Side-chain swaps in a nanobody against a ChsH2 domain protein

The target is a ChsH2 rubredoxin-like zinc ribbon domain-containing protein from Flavonifractor: MRKMESIVKRFYDELEAGRIMGRKCPKCGSVEFPPRIACTACGHFEMEWIEMSGRGQVTSFIEPSGMTGAQNEVFKPYVMGNVTTEEGAELCAIVRGITPEMADEARKSLPLPVQASIFPRDGFKIVVYDLVKE

The starting nanobody, numbered sequentially, is: QVQLQESGGGSVQAGGSLKLSCAASGRTSSIYAMGWFRQAPGQDREFVATILYYGVTFYADSVKGRFTISRDNAKNTGYLQMNSLKPEDTAVYYCAASVRRGSYYAGIYDYWGQGTQVTVSS

Here is the predicted structure of the unmutated complex.
Amino acid sequence: MRKMESIVKRFYDELEAGRIMGRKCPKCGSVEFPPRIACTACGHFEMEWIEMSGRGQVTSFIEPSGMTGAQNEVFKPYVMGNVTTEEGAELCAIVRGITPEMADEARKSLPLPVQASIFPRDGFKIVVYDLVKE
Amino acid sequence: QVQLQESGGGSVQAGGSLKLSCAASGRTSSIYAMGWFRQAPGQDREFVATILYYGVTFYADSVKGRFTISRDNAKNTGYLQMNSLKPEDTAVYYCAASVRRGSYYAGIYDYWGQGTQVTVSS
């Protein structure tokens, strides 16, 4: 199995086990989530697996585009958001809990706290984020 | 902008085999995952299988052990080998593609083919 194949396989295997995993550079401390072979900040190859806290912030978002219909009903209400994890990683993700009606006000309040959840699909699991409600 | 075209559908007797193909064109470098879904009349579209860019695969429980998904990245083509077919496998089969936004987007498919009919006679 190629190294990247094994990294991707472990990421999904750990999701099956209820763990959300990223990789941390032992040289500079930068965190990669989703996981990568090497540190994008300093180029070091020997990344260490870490468990992500799941805490983060959505910093911007757009309302869903592209696919419509029943496939995404299970996530509604949601947006596609840029998330910065508490460990400092950045990713684009499903962010649940922001309705079309609140979108304009939510944008004025960014960044907003989010928490990662492991969401089952048939055959595998994915990571989504939920807006944290006070 | 990715276009997907399925082929290889048809009619077979129960216990038979079919191999579906999904040819991708357009901005195919953006594809992270290729998947297969199916829909029988009056039912919701159902996940069948997916294969990620790096070769990691997932299957619905109903097809595990009978169906095999593969892809040829150089040809931008995905395949679904369907063995030991049952009448319950009768459906329109759709190819789908997920764009690269990180590894967690495998379960969200942005592009869809038009479908190919598979009919399994008892």

All structures and binding outcomes here are computer predictions, not measurements.

What happens when the nanobody takes Arg101Ser and Ala106Tyr, both in CDR3? Arg101 has no steady partner, while Ala106 rests on target Phe124. The predicted effect is negative, so the starting design remains the running best. Ser101 finds no partner either, and Tyr106 lies against target Ile126. Neighboring Tyr105 gains target Phe11 and Pro34 but loses its hydrogen bonds to the backbone of target Cys92 and Ala93, suggesting a rearranged loop.

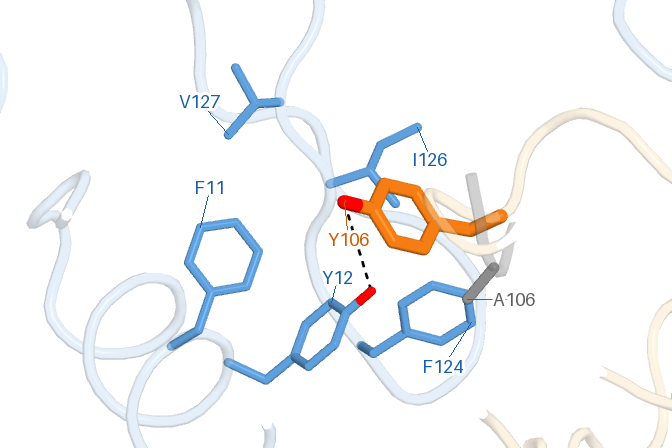
Ala106Tyr near target Phe124 and Ile126, with the old side chain gray, the new one orange and target residues blue. In every panel, a dashed line is a polar contact in that particular model; the text goes by what most predictions agree on, which may be fewer bonds.

How does a mutant with Phe58Leu and Tyr109Ser fare? Phe58, in CDR2, lies against target Tyr12, Gly123 and Phe124, while Tyr109, in CDR3, grazes target Gln71 and Phe124. The predicted effect is strongly negative, and no reliable pose emerges. Leucine may cover the aromatic patch less well than a flat ring, though either swap could be responsible.

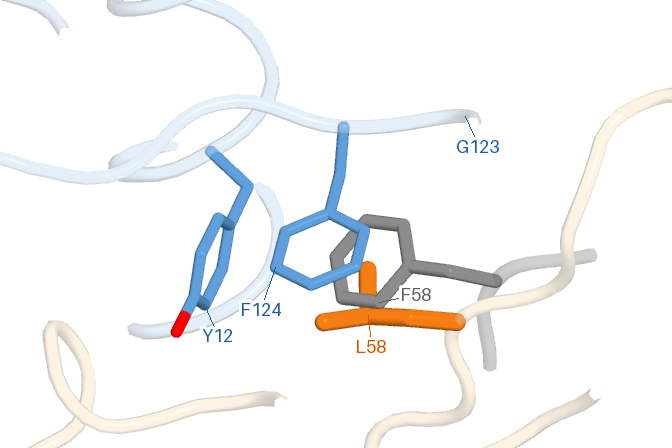
Phe58Leu with target Tyr12, Gly123 and Phe124.

What if Arg101Ser is paired with Ala106Arg? Again, one swap replaces an unengaged arginine and the other a methyl group touching target Phe124. A large negative effect is predicted, with the nanobody's placement uncertain. This mutant differs from the first only at 106, so arginine suits that site less than tyrosine, probably because it brings charge among hydrophobic side chains.

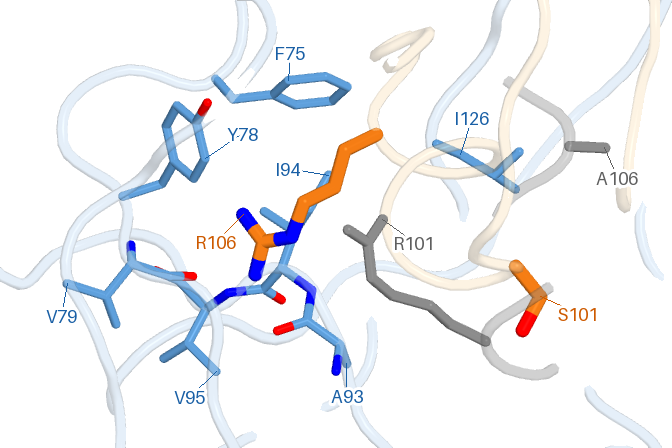
Ala106Arg and Arg101Ser overlaid on the running best's pose, with target Phe75, Ile94 and Ile126.

What do Thr50Asn and Val56Leu do in CDR2? Thr50 touches target Phe124, and Val56 meets Val8 and Lys9 on a target helix. The prediction is sharply negative and gives no dependable complex. Asparagine lacks threonine's methyl group and leucine reaches farther than valine, so either might spoil a close fit.

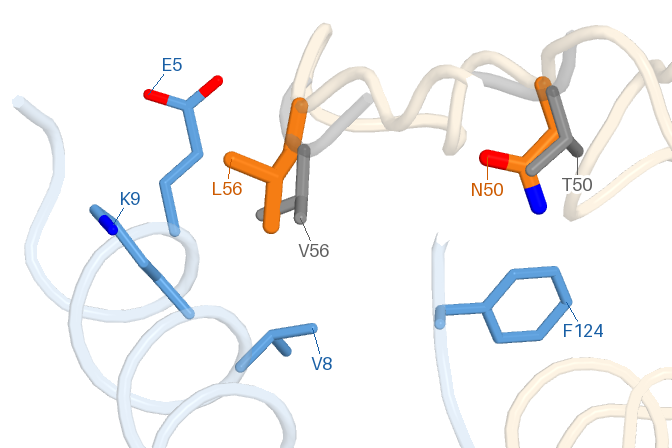
Thr50Asn and Val56Leu with target Val8, Lys9 and Phe124.

How do Phe58Glu and Tyr105Val play out? Phe58 covers the target's Tyr12 and Phe124 patch. Tyr105 contacts target Met80, Cys92 and Ala93, hydrogen bonding to the backbone of the last two. The predicted effect is heavily negative, and the pose is unresolved. Glutamate would put charge against aromatic rings, and valine has neither tyrosine's reach nor its hydroxyl.

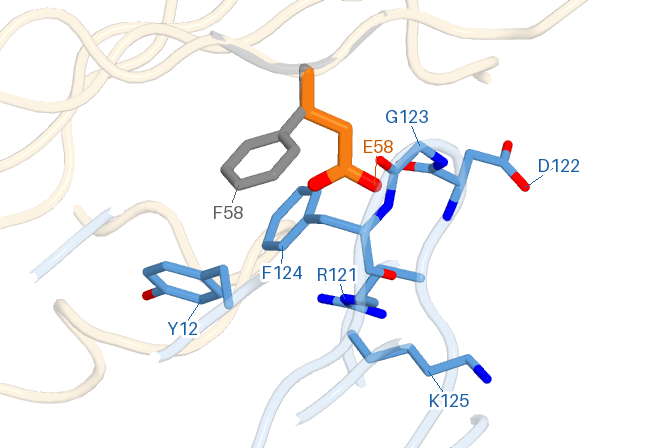
Phe58Glu overlaid on the running best's pose, with target Tyr12, Gly123 and Phe124.

What follows from Tyr59Phe with Tyr109Gly? Tyr59, in CDR2, only brushes target Gly123, and Tyr109 is similarly marginal at target Gln71 and Phe124. The effect is predicted to be very negative, with no trustworthy pose. Such faint contacts do not explain this, though the ring at 109 may support CDR3's shape.

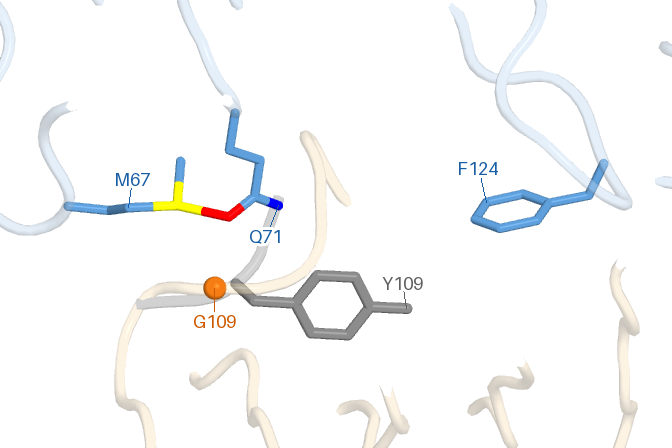
Tyr109Gly overlaid on the running best's pose, with target Met67, Gln71 and Phe124.

What comes of enlarging two side chains with Leu52Tyr and Ala106Ile? Leu52, in CDR2, presses on target Tyr12, and Ala106 on target Phe124. The predicted effect is large and negative, leaving the binding mode unclear. Tyrosine may crowd the target helix, or isoleucine's branch near the backbone may sit awkwardly in CDR3.

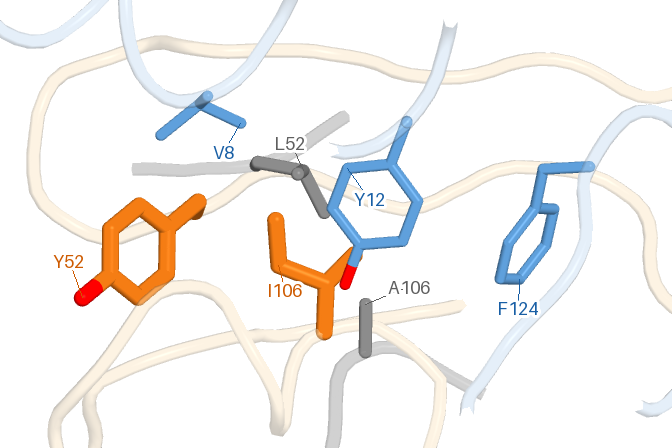
Leu52Tyr and Ala106Ile with target Val8, Tyr12 and Phe124.

How does Val56Leu behave alongside Ile108Ala? Val56 sits on target Val8 and Lys9, and Ile108, in CDR3, on target Ile94. Here the prediction turns strongly negative, without a settled pose. Alanine probably gives up hydrophobic contact, but leucine at 56 has now appeared in two poor mutants and is also suspect.

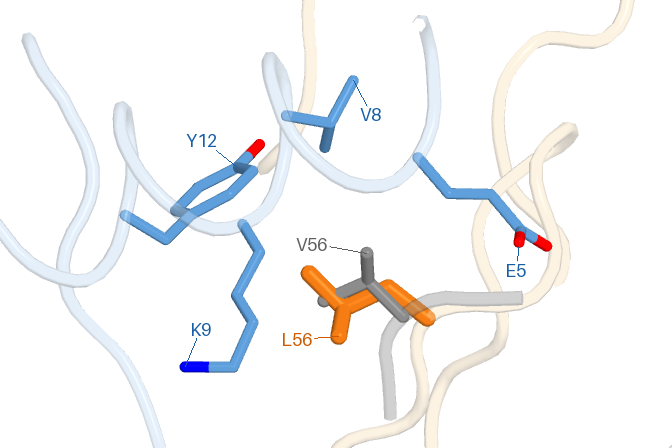
Val56Leu with target Glu5, Val8, Lys9 and Tyr12.

What about Tyr54Leu with Phe58Lys? Tyr54, in CDR2, lies along target Met4, Glu5 and Val8, while Phe58 spans target Tyr12, Gly123 and Phe124. A steeply negative effect is predicted, and the nanobody cannot be placed reliably. Losing two broad rings plausibly strips away much of CDR2's contact surface.

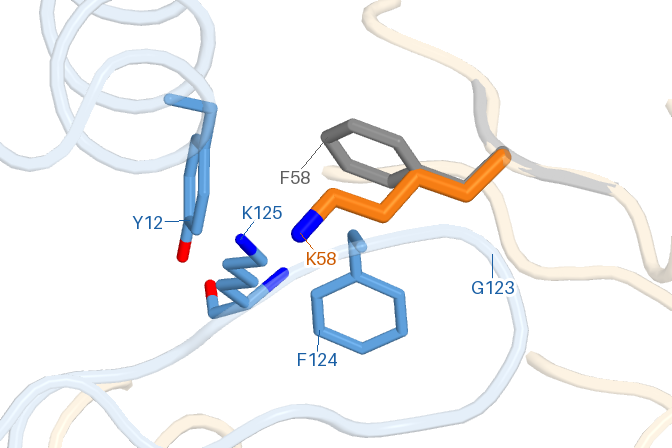
Phe58Lys overlaid on the running best's pose, with target Tyr12, Phe124 and Lys125.

What do two small additions, Phe58Tyr and Gly107Ala, bring? Phe58 occupies the target's aromatic patch, and the backbone of Gly107, in CDR3, hydrogen bonds to target Arg121. Their predicted effect is severely negative, with no convincing pose. There may be no room for the hydroxyl at 58, or the loop may need a backbone shape that favors glycine.

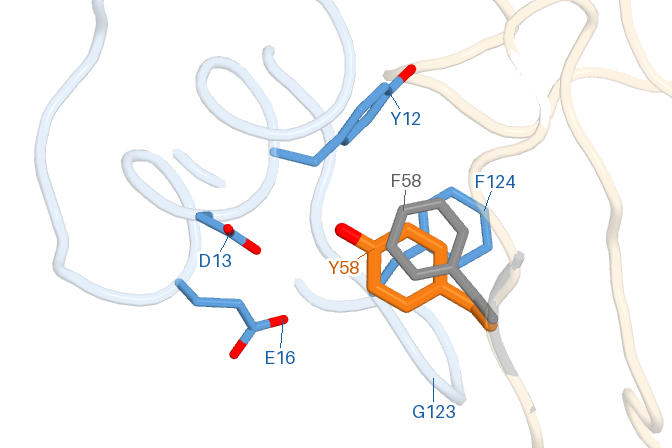
Phe58Tyr overlaid on the running best's pose, with target Tyr12, Glu16 and Phe124.

How does CDR3 respond to Ser103Phe and Ile108Asp? Ser103 makes a backbone hydrogen bond to target Tyr12, and Ile108 leans on target Ile94. The predicted effect is deeply negative, and the complex is poorly defined. Burying aspartate against a hydrophobic residue is likely costly, and phenylalanine may be too bulky at 103.

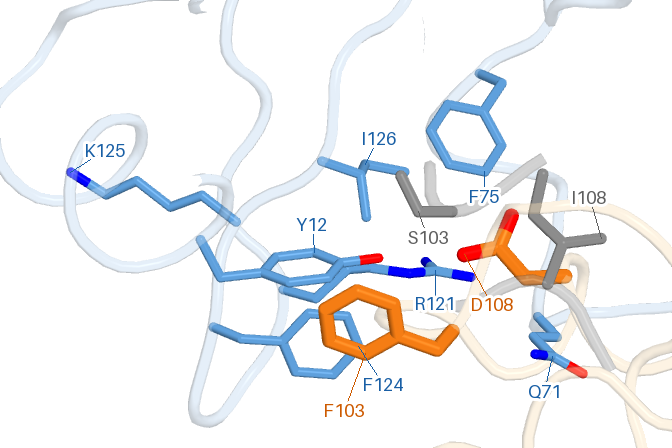
Ser103Phe and Ile108Asp overlaid on the running best's pose, with target Tyr12, Phe75 and Phe124.

What happens when Tyr105Ile and Tyr109Phe remove two hydroxyls? Tyr105 touches target Met80 and bonds to the backbone of target Cys92 and Ala93, while Tyr109 skims target Gln71 and Phe124. The predicted effect is negative. Ile105 settles against target Phe33, Pro34 and Val127, and Phe109 still grazes Gln71. The new packing may not make up for the lost hydrogen bonds.

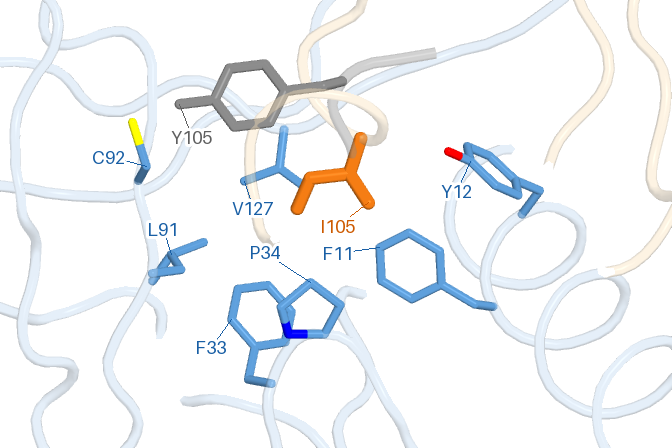
Tyr105Ile with target Phe33, Pro34, Cys92 and Val127.

How does Val99Arg combine with Ala106Tyr? Val99, in CDR3, has no steady target contact, and Ala106 touches target Phe124. The predicted effect is strongly positive, and this mutant becomes the running best. The pose shifts, with Tyr106 packing against target Ile94 and Ile126 and its backbone bonding to target Arg121. Tyr54 gains target Met1, and Tyr109's backbone bonds to target Gln71. Tyr105 gives up its bonds to target Cys92 and Ala93 and meets Phe124. Arg99 has no steady partner but might reshape the loop. Since Ala106Tyr also appears in a poorer mutant, any benefit from its ring seems to depend on the accompanying swap.

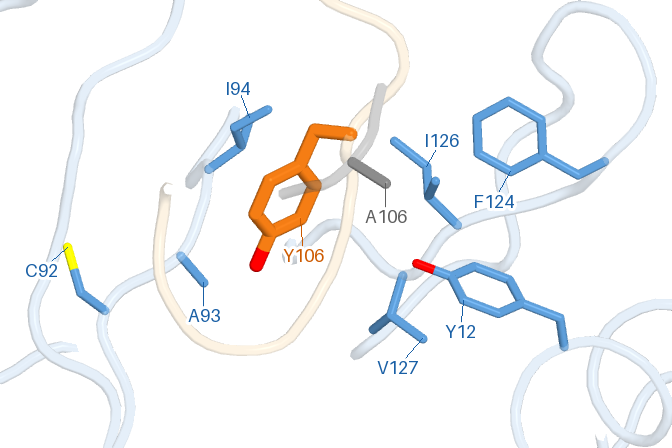
Ala106Tyr with target Ile94, Phe124 and Ile126.

On this new background, what do Val56Ile and Arg101Ser do? Val56 now touches target Glu5, Val8 and Lys9, and Arg101 remains unengaged. The effect is predicted to be strongly negative, so neither swap is kept. Ile56 keeps the same partners and Ser101 finds none, but the pose moves. Tyr54 loses target Met1, Tyr104 loses target Pro34, and Tyr105 trades target Phe124 for Phe11 and Pro34, while Tyr106 gains a bond to the backbone of target Cys92. A larger residue at 56 may push against the helix, consistent with both leucine mutants.

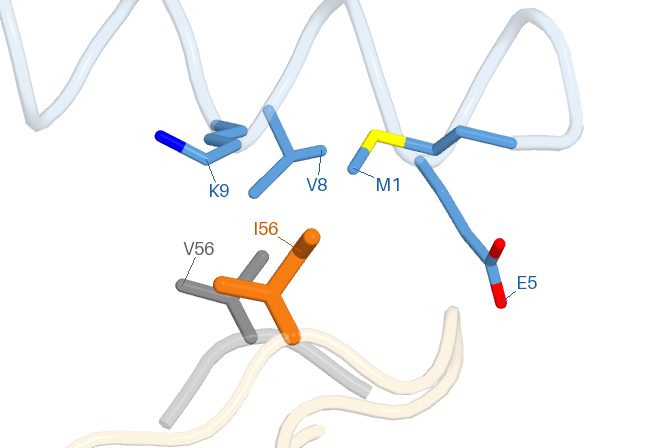
Val56Ile with target Met1, Glu5, Val8 and Lys9.

What if Arg101Ser comes with Ser98Gly instead? Neither CDR3 residue holds a steady target contact in the running best. The predicted effect is positive, and both swaps are carried forward. Ser101 now hydrogen bonds to target Gln71, while Tyr109 loses its bond there. Framework Phe37 gains target Asp122, Thr50 regains target Phe124, and Ser103 meets target Cys92. Gly98 has no steady partner, but its flexibility may let the loop position Ser101, which helps no earlier mutant visibly.

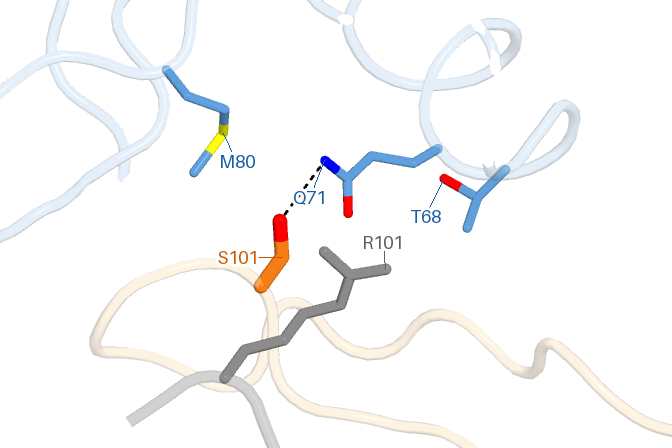
Arg101Ser with target Thr68, Gln71 and Met80.

The best design overall carries Ser98Gly, Val99Arg, Arg101Ser and Ala106Tyr. Its interface is confidently modelled, and its predicted binding is far better than the start's: QVQLQESGGGSVQAGGSLKLSCAASGRTSSIYAMGWFRQAPGQDREFVATILYYGVTFYADSVKGRFTISRDNAKNTGYLQMNSLKPEDTAVYYCAAGRRSGSYYYGIYDYWGQGTQVTVSS

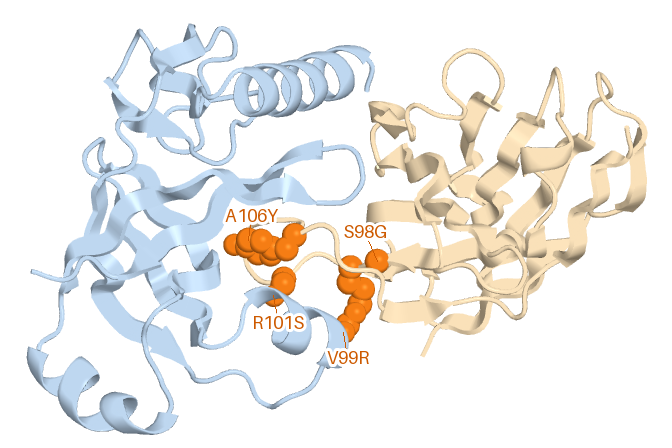
The final complex, with the target pale blue, the nanobody pale orange and changed side chains as orange spheres.

The predictions favor keeping CDR2 intact: Tyr54 and a compact Val56 on the target's first helix, with Thr50, Leu52 and Phe58 around target Tyr12 and Phe124. Framework Phe37 and Phe47 cover target Asp122.

In CDR3, they favor tyrosine at 106 against target Phe75, Ile94, Ile126 and Val128, in the company of Arg99 and Gly98. Small polar Ser101 and Ser103 bond to target Gln71 and the Cys92 backbone, and Gly107 bonds to target Arg121. Aromatic Tyr104 covers target Phe11, Pro34 and Ile126, Tyr105 meets target Phe124, and hydrophobic Ile108 lies on the target helix spanning Ala70 to Phe75.

They disfavor charge at nanobody positions 58, 106 and 108, extra bulk at 56, and loss of the rings at 54, 58, 105 and 109. Because the swaps come in pairs, these warnings apply more firmly to the combinations than to any single residue.